Swap notebook: a nanobody against a RelE/ParE family toxin

The target is a type II toxin-antitoxin system toxin of the RelE/ParE family, from Rhodococcus; the chain used here may be one domain of it. In such systems, a protein antitoxin normally binds the toxin and holds it in check. Everything said here about structure or binding comes from computer prediction, and nothing has been measured.

Target sequence: MIESFADKETERVFHRQFSKKLPQDIQRIARRRLLLVDAATDINDLRVPPGNRLEKLAGDRAGQYSVRINDQYRICFTWRTTAAYNVEITDYH

The site on the toxin combines three kinds of surface. Leu35, Leu36 and Ala39 form a greasy patch, with Val48, Pro49 and Pro50 adding more nonpolar surface. Arg31, Arg32, Arg33, Arg47 and Arg53 bring positive charge, and Asp42 and Asp45 bring negative charge.

The binder is a nanobody of 115 residues, numbered sequentially along the chain, so its numbers may differ from standard antibody schemes.

Starting design: EVQLVESGGGLVQAGESLRLSCAASGSTFGIELMGWYRQPPGKQREGVAAIFSDGTTDYAESVKGRFAISKANAKNTVYLQMNSLRPEDTAVYYCKVFVRGRFYWGQGTQVTVSS

Predicted complex (target, then binder):
Amino acid sequence: MIESFADKETERVFHRQFSKKLPQDIQRIARRRLLLVDAATDINDLRVPPGNRLEKLAGDRAGQYSVRINDQYRICFTWRTTAAYNVEITDYH
Amino acid sequence: EVQLVESGGGLVQAGESLRLSCAASGSTFGIELMGWYRQPPGKQREGVAAIFSDGTTDYAESVKGRFAISKANAKNTVYLQMNSLRPEDTAVYYCKVFVRGRFYWGQGTQVTVSS
Repeated sequence: MIESFADKETERVFHRQFSKKLPQDIQRIARRRLLLVDAATDINDLRVPPGNRLEKLAGDRAGQYSVRINDQYRICFTWRTTAAYNVEITDYH
Repeated sequence: EVQLVESGGGLVQAGESLRLSCAASGSTFGIELMGWYRQPPGKQREGVAAIFSDGTTDYAESVKGRFAISKANAKNTVYLQMNSLRPEDTAVYYCKVFVRGRFYWGQGTQVTVSS
């Protein structure tokens, strides 16, 4: 379950609102991924589809997980118990 | 309100093939994703393959080229063709669906690959 977003553009995409600040071609896929994050109650729910490439991040983003959108963009978030916090679509390349 | 029944598991030799099936029943309108994950003995669950409603497919690197996912929309059934099986593929295989904002999964089917 998503409890918070880190930015307005991610929240717009989740609510089926078009973002002029994010690439148009990623928004359908990004929303599909966000719906999976919202539906998850265990972090392991996000291991399907395998293309999510669920990863626990290190370094500057230690304590976060990411789910892949494409080669350039990911959804990053903190996971606690059954919920995702500070969910953001990130340019991660 | 969505029930999943997996079948097709069993004991096979390395290099052989198996075909898993998963039939979804109940409130199945609006299925967006069907797929498989597995739990190897003593290890974390891992995603195997998925197919979206638009026919797009997705595979873990460890199974790419060996496994093929397909679906029969009229039957609400997803299939996993597993070729060139290896001992490392030994696991309980679970079917999973995402429908109307919720995940559902079955009780799993055992696949054992002996050398």

In the starting model, binder Phe98 and Phe103 in CDR3 cover the greasy patch, while Leu33 (CDR1), Ala50 and Phe52 (both CDR2) meet target Pro49. Binder Arg45 pairs with target Asp42, Lys96 with Asp45, and Asp54 with Arg32. Binder Asp58 hydrogen-bonds to the backbone of target Gly51. This design is the first template, and each round is judged against the template of the moment.

1. The swap is Gly101Glu, in CDR3. The glycine only grazes target Ala39. With glutamate, the modelled interaction gets weaker, and the template stays. Glu101 does reach target Leu35, so it gains a contact; a charged side chain against a greasy leucine may be a poor trade, but the contacts don't settle it.

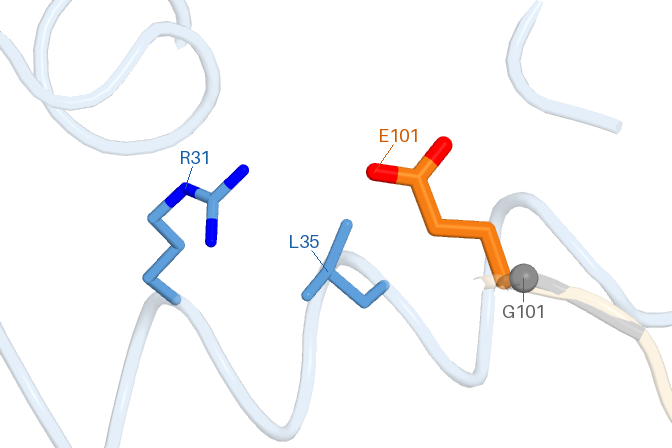
Close-up of Gly101Glu, with the old side chain gray, the new one orange, and target Arg31 and Leu35 blue. In every panel, a dashed line is a polar contact in that particular model; a bond that most other predictions lack is treated as absent in the text.

2. Next is Phe98Tyr, also in CDR3. The phenylalanine lies against target Leu35, Leu36 and Ala39. The modelled interaction gets weaker here too, so Phe98 is kept. Tyr98 still touches Leu36 and Ala39 but loses Leu35, and binder Arg45 loses its salt bridge with target Asp42. Probably the added hydroxyl is too polar for this greasy patch.

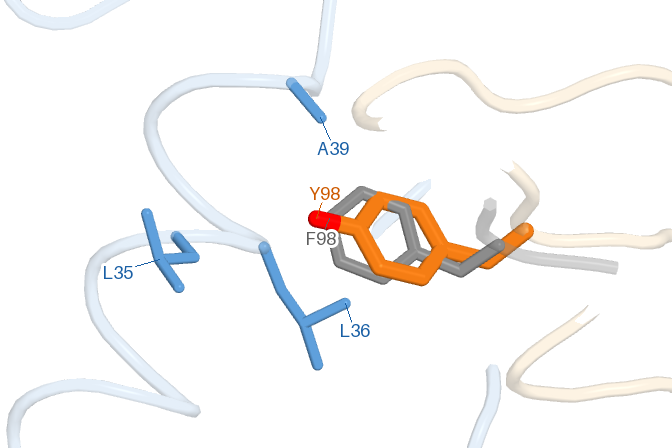
Close-up of Phe98Tyr beside target Leu35, Leu36 and Ala39.

3. This round tries Phe52Trp in CDR2. The phenylalanine rests on target Arg32 and Pro49. The swap makes the modelled interaction stronger, and Trp52 enters the template. It keeps both contacts and adds target Leu36, while binder Asp58 now also touches Gly51. The larger aromatic surface is the likely reason.

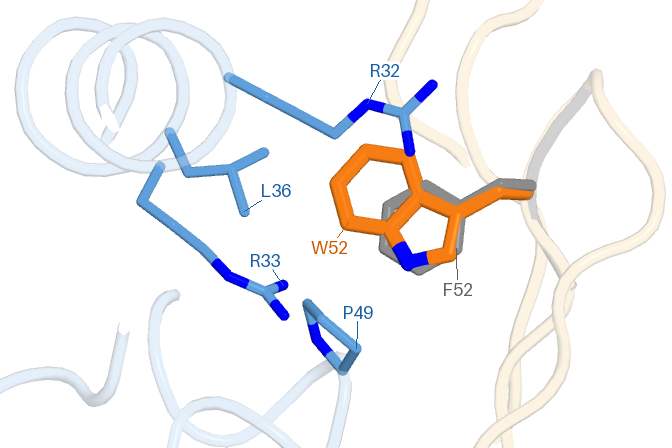
Close-up of Phe52Trp with target Arg32, Arg33, Leu36 and Pro49.

4. Two swaps come together: Leu33Trp + Gly101Arg. Leu33 touches target Pro49, and Gly101 again only grazes Ala39. The modelled interaction gets stronger, and both swaps are carried forward. Trp33 now covers target Leu36, Val48 and Pro49, much as one would expect from a broad aromatic ring on nonpolar surface. Arg101 reaches Leu35 but sits near target Arg31, a like charge, so its own share is unclear. Elsewhere, binder Arg45 gains a salt bridge with target Asp45, and Trp52 trades Leu36 for Arg33.

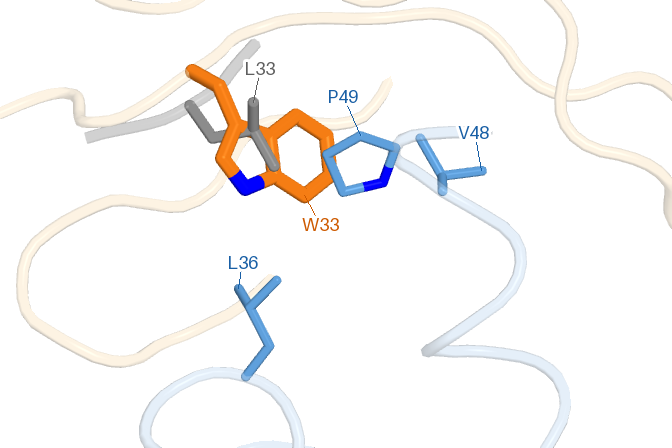
Close-up of Leu33Trp with target Leu36, Val48 and Pro49.

5. The pair is Phe98Leu + Arg101Gly, the second swap restoring the original glycine. Phe98 covers target Leu35, Leu36 and Ala39; Arg101 touches Leu35 near Arg31. The modelled interaction gets much weaker, and the template stands. The prediction gives no dependable placement, so there are no new contacts to read. Leucine is greasy but smaller and not aromatic, which may matter, though the pair cannot be separated.

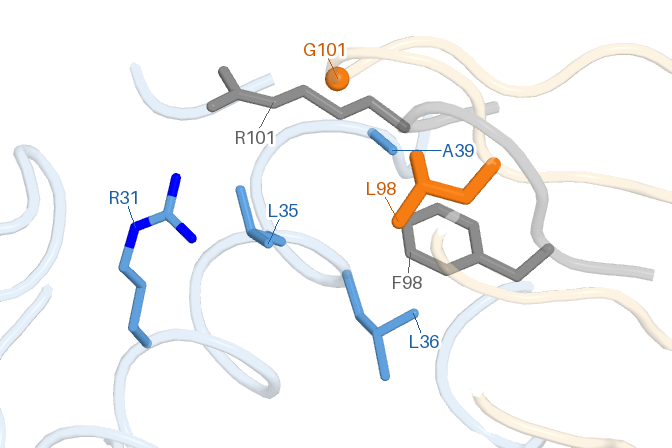
Close-up of Phe98Leu + Arg101Gly with target Arg31, Leu35, Leu36 and Ala39.

6. Here the swap is Phe29Ser, in CDR1. The phenylalanine has no lasting contact with the target. The modelled interaction holds level, and the template keeps Phe29. Ser29 makes no lasting contact either, so a position this far from the toxin probably has little direct say in binding.

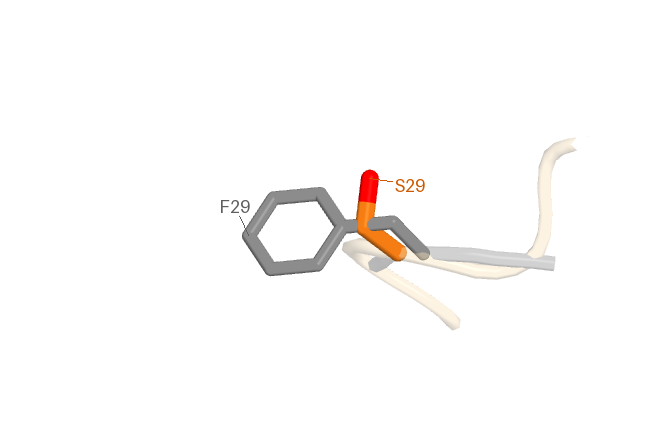
Close-up of Phe29Ser, where no target residue is close enough to be drawn.

7. Both tryptophans go back to their starting residues: Trp33Leu + Trp52Phe. In the template, Trp33 touches target Leu36, Val48 and Pro49, and Trp52 touches Arg32, Arg33 and Pro49. Reversing them makes the modelled interaction weaker, so the tryptophans remain. Leu33 keeps only Pro49, and Phe52 keeps Arg32 and Pro49. Contacts made by binder Gln44, Arg45 and Asp58 to target Arg47, Asp45 and Gly51 also drop out. Lost aromatic surface is the likely cause, shared between the two positions in an unknown ratio.

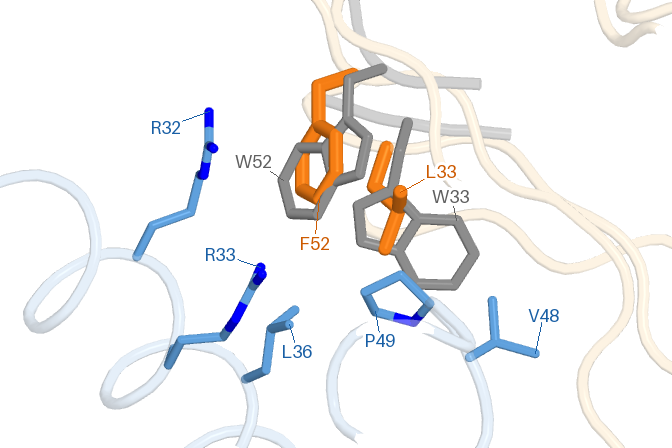
Close-up of Trp52Phe + Trp33Leu with target Arg32, Arg33, Leu36, Val48 and Pro49.

8. The pair Ser53Asp + Asp54Gly in effect moves an acid one place along CDR2. Ser53 has no lasting target contact, and Asp54 is only marginally in touch with target Arg32. The modelled interaction gets stronger, and both swaps join the template. Asp53 forms a salt bridge with Arg32, while Gly54 touches nothing lasting and binder Gln44 loses its hydrogen bond to target Arg47. The new pairing of opposite charges probably helps, although the glycine's part is untested on its own.

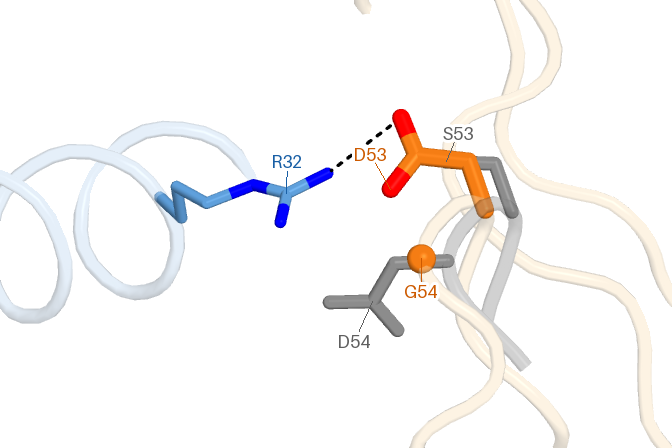
Close-up of Ser53Asp + Asp54Gly with target Arg32.

9. This round changes both CDR3 phenylalanines: Phe98Ile + Phe103Tyr. Phe98 covers target Leu35, Leu36 and Ala39, and Phe103 covers Leu36, Ala39, Ala40 and Asp45. The modelled interaction gets much weaker, and the template is unchanged. No reliable pose comes back, so the new contacts are unknown. Losing one aromatic ring and adding a hydroxyl to the other may both hurt this greasy contact; the round cannot say which matters more.

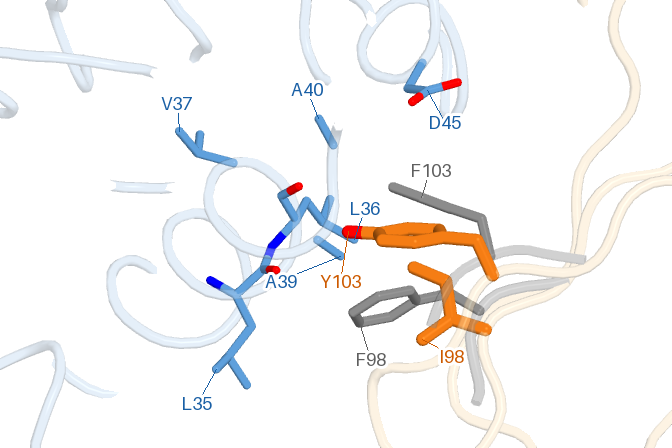
Close-up of Phe103Tyr + Phe98Ile, laid onto the earlier design's pose, with target Leu35, Leu36, Val37, Ala39, Ala40 and Asp45.

10. The swaps are Trp33Met + Ala50Met. Trp33 touches target Leu36, Val48 and Pro49; its small neighbour Ala50 touches Pro49. The modelled interaction becomes far weaker, and neither methionine is kept. The binder's placement can't be trusted, so contacts explain nothing directly. Methionine lacks tryptophan's flat aromatic surface, and at position 50 it is bulkier than alanine; either change could be at fault.

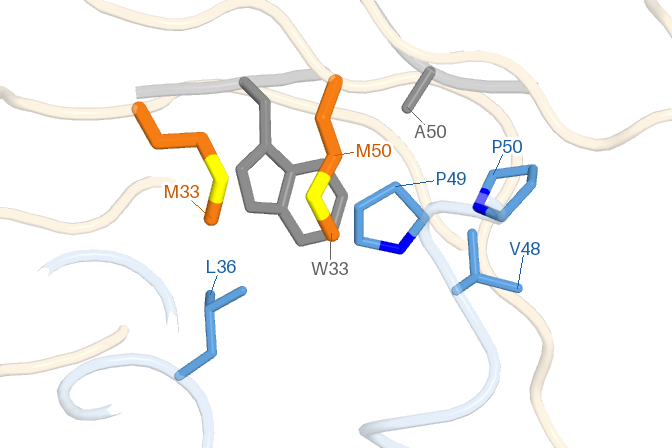
Close-up of Trp33Met + Ala50Met with target Leu36, Val48, Pro49 and Pro50.

11. Two CDR2 swaps follow, Trp52Thr + Asp58Ile. Trp52 touches target Arg32, Arg33 and Pro49. Asp58 touches Pro50 and Gly51, and its side chain hydrogen-bonds to the backbone of Gly51. Together the swaps leave the modelled interaction much weaker, and the template stays. No firm pose is predicted. Threonine is far smaller than tryptophan, and isoleucine cannot form Asp58's hydrogen bond, so both losses are plausible causes.

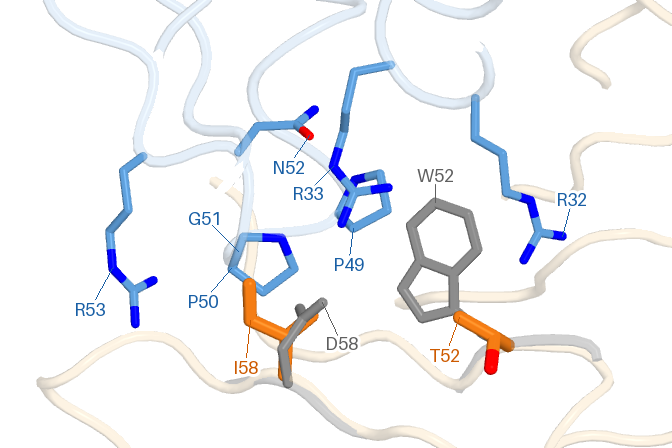
Close-up of Asp58Ile + Trp52Thr, laid onto the earlier design's pose, with target Arg32, Arg33, Pro49, Pro50, Gly51, Asn52 and Arg53.

12. Now position 58 is tested alone, with Asp58Ser. The aspartate's contacts are those just described, to target Pro50 and Gly51. This single swap makes the modelled interaction much weaker, and Asp58 stays. The model settles on no clear arrangement. Serine is polar but smaller and uncharged, and either difference may be to blame.

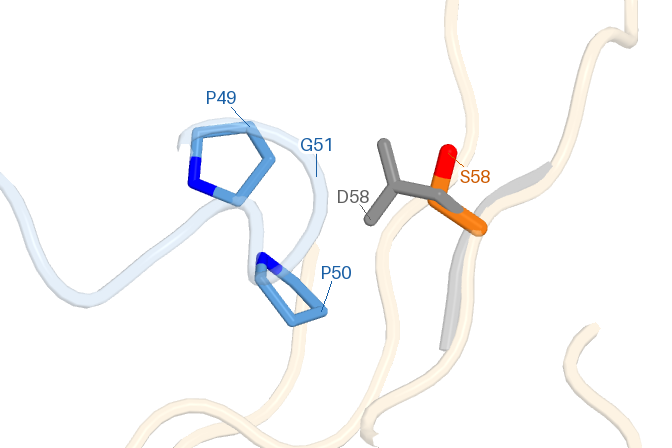
Close-up of Asp58Ser, laid onto the earlier design's pose, with target Pro49, Pro50 and Gly51.

13. The same position gets a closer mimic, Asp58Asn. The aspartate again starts from its contacts with target Pro50 and Gly51. Once more the modelled interaction gets much weaker, and the template holds. No trustworthy pose emerges. Asparagine nearly matches aspartate in size and can hydrogen-bond, so the missing negative charge is the likelier cause, even though the listed contacts show no charged partner for Asp58.

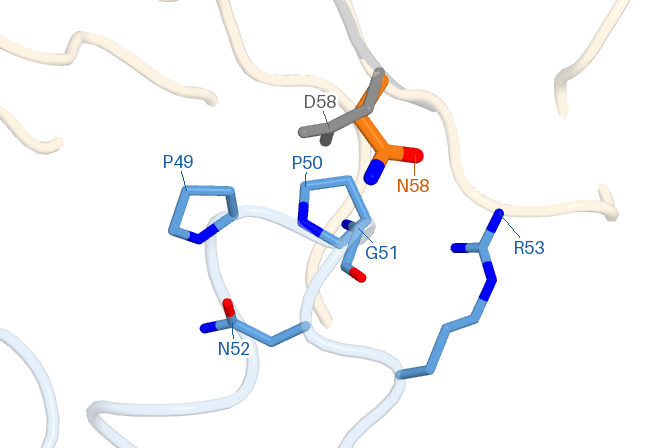
Close-up of Asp58Asn, laid onto the earlier design's pose, with target Pro49, Pro50, Gly51, Asn52 and Arg53.

14. The pair is Trp33Met + Lys96Arg. Trp33 touches target Leu36, Val48 and Pro49, while Lys96 pairs with Asp45 through a salt bridge and a hydrogen bond to its backbone. The modelled interaction gets far weaker, and the template stays. Met33 loses Leu36. Arg96 keeps the salt bridge and touches Val48, but loses the backbone hydrogen bond. Salt bridges from binder Glu32 to target Arg32 and from Arg45 to Asp45 vanish too. Less aromatic surface at 33 may contribute, but the two swaps stay entangled.

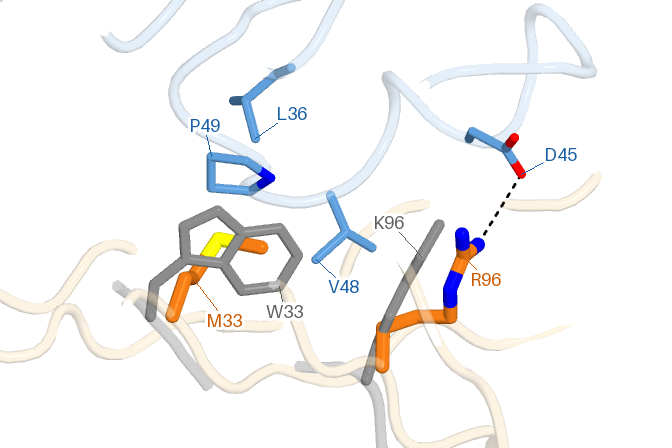
Close-up of Lys96Arg + Trp33Met with target Leu36, Asp45, Val48 and Pro49.

15. Lys96Arg returns in new company: Tyr59Ile + Lys96Arg. Tyr59 uses its backbone to hydrogen-bond to target Arg53, and Lys96 holds Asp45 as before. The modelled interaction is again much weaker, and nothing is carried forward. The pose is too uncertain to read. Arginine keeps lysine's positive charge, and isoleucine still has a backbone, so the contacts offer no simple explanation.

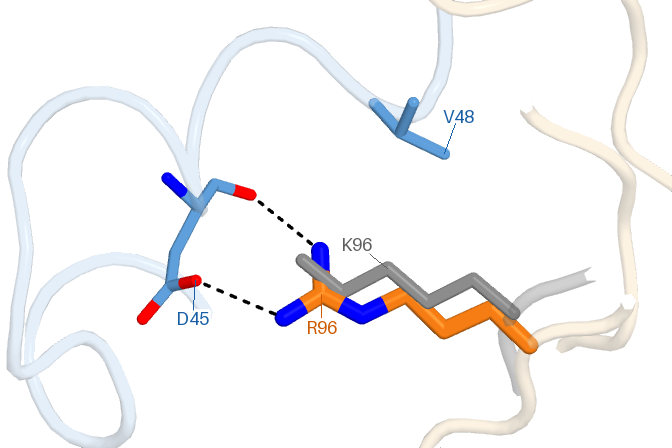
Close-up of Lys96Arg with target Asp45 and Val48.

16. Both tryptophans change again, as Trp33Asp + Trp52Leu. Trp33 touches target Leu36, Val48 and Pro49; Trp52 touches Arg32, Arg33 and Pro49. The modelled interaction gets much weaker, and the template survives intact. No dependable contacts can be listed. A charged aspartate suits nonpolar surface badly, and leucine offers less surface than tryptophan, so each swap may contribute.

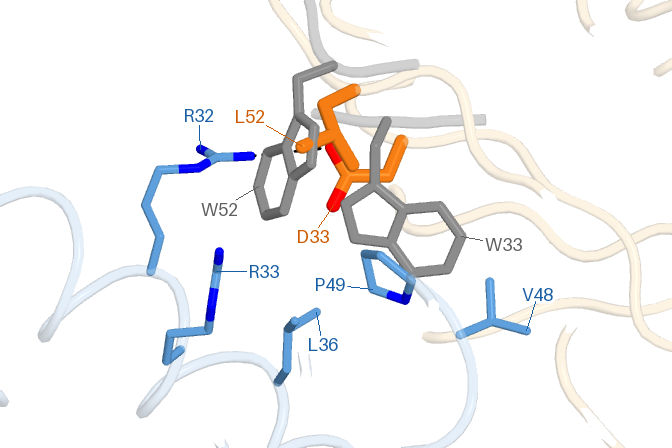
Close-up of Trp33Asp + Trp52Leu with target Arg32, Arg33, Leu36, Val48 and Pro49.

The best design overall is therefore the template left by round 8. It differs from the start by Leu33Trp, Phe52Trp, Ser53Asp, Asp54Gly and Gly101Arg, and its modelled interaction is much stronger than the starting design's.

Final design: EVQLVESGGGLVQAGESLRLSCAASGSTFGIEWMGWYRQPPGKQREGVAAIWDGGTTDYAESVKGRFAISKANAKNTVYLQMNSLRPEDTAVYYCKVFVRRRFYWGQGTQVTVSS

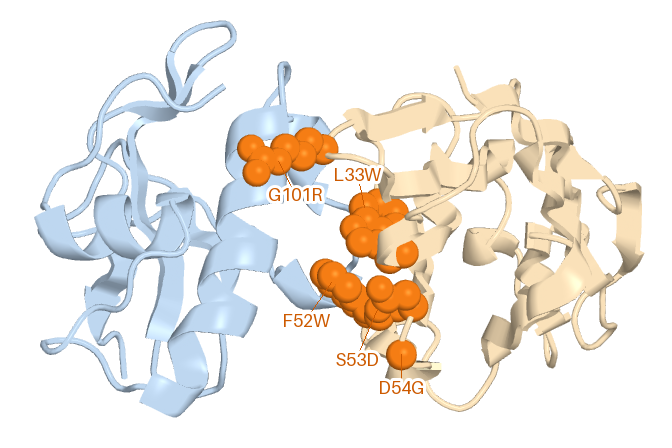
The whole final complex, with the target pale blue, the binder pale orange, and the side chains that differ from the start shown as orange spheres.

What does this target want from a binder? The predictions favor broad aromatic side chains over its nonpolar surface. At binder position 52, tryptophan beats phenylalanine in a direct test; at 33, tryptophan is favored too, though always tested alongside another swap. Position 98 favors phenylalanine: tyrosine alone is weaker, and leucine and isoleucine fare badly in pairs. Phe103 looks worth keeping, on thinner evidence.

Charge needs careful placing. The clearest case is position 58, where aspartate is favored and even asparagine fails in the model. An acid at 53 probably helps by meeting target Arg32, and Lys96 seems a better partner for target Asp45 than arginine, though neither was tested alone. Position 101 remains unsettled: glutamate is disfavored, while arginine appears only in combinations. Position 29 seems free to vary, at least to serine.

The things to avoid, as the predictions have it, are polar groups at 98, shrinking the aromatics at 33 and 52, and any loss of the acid at 58.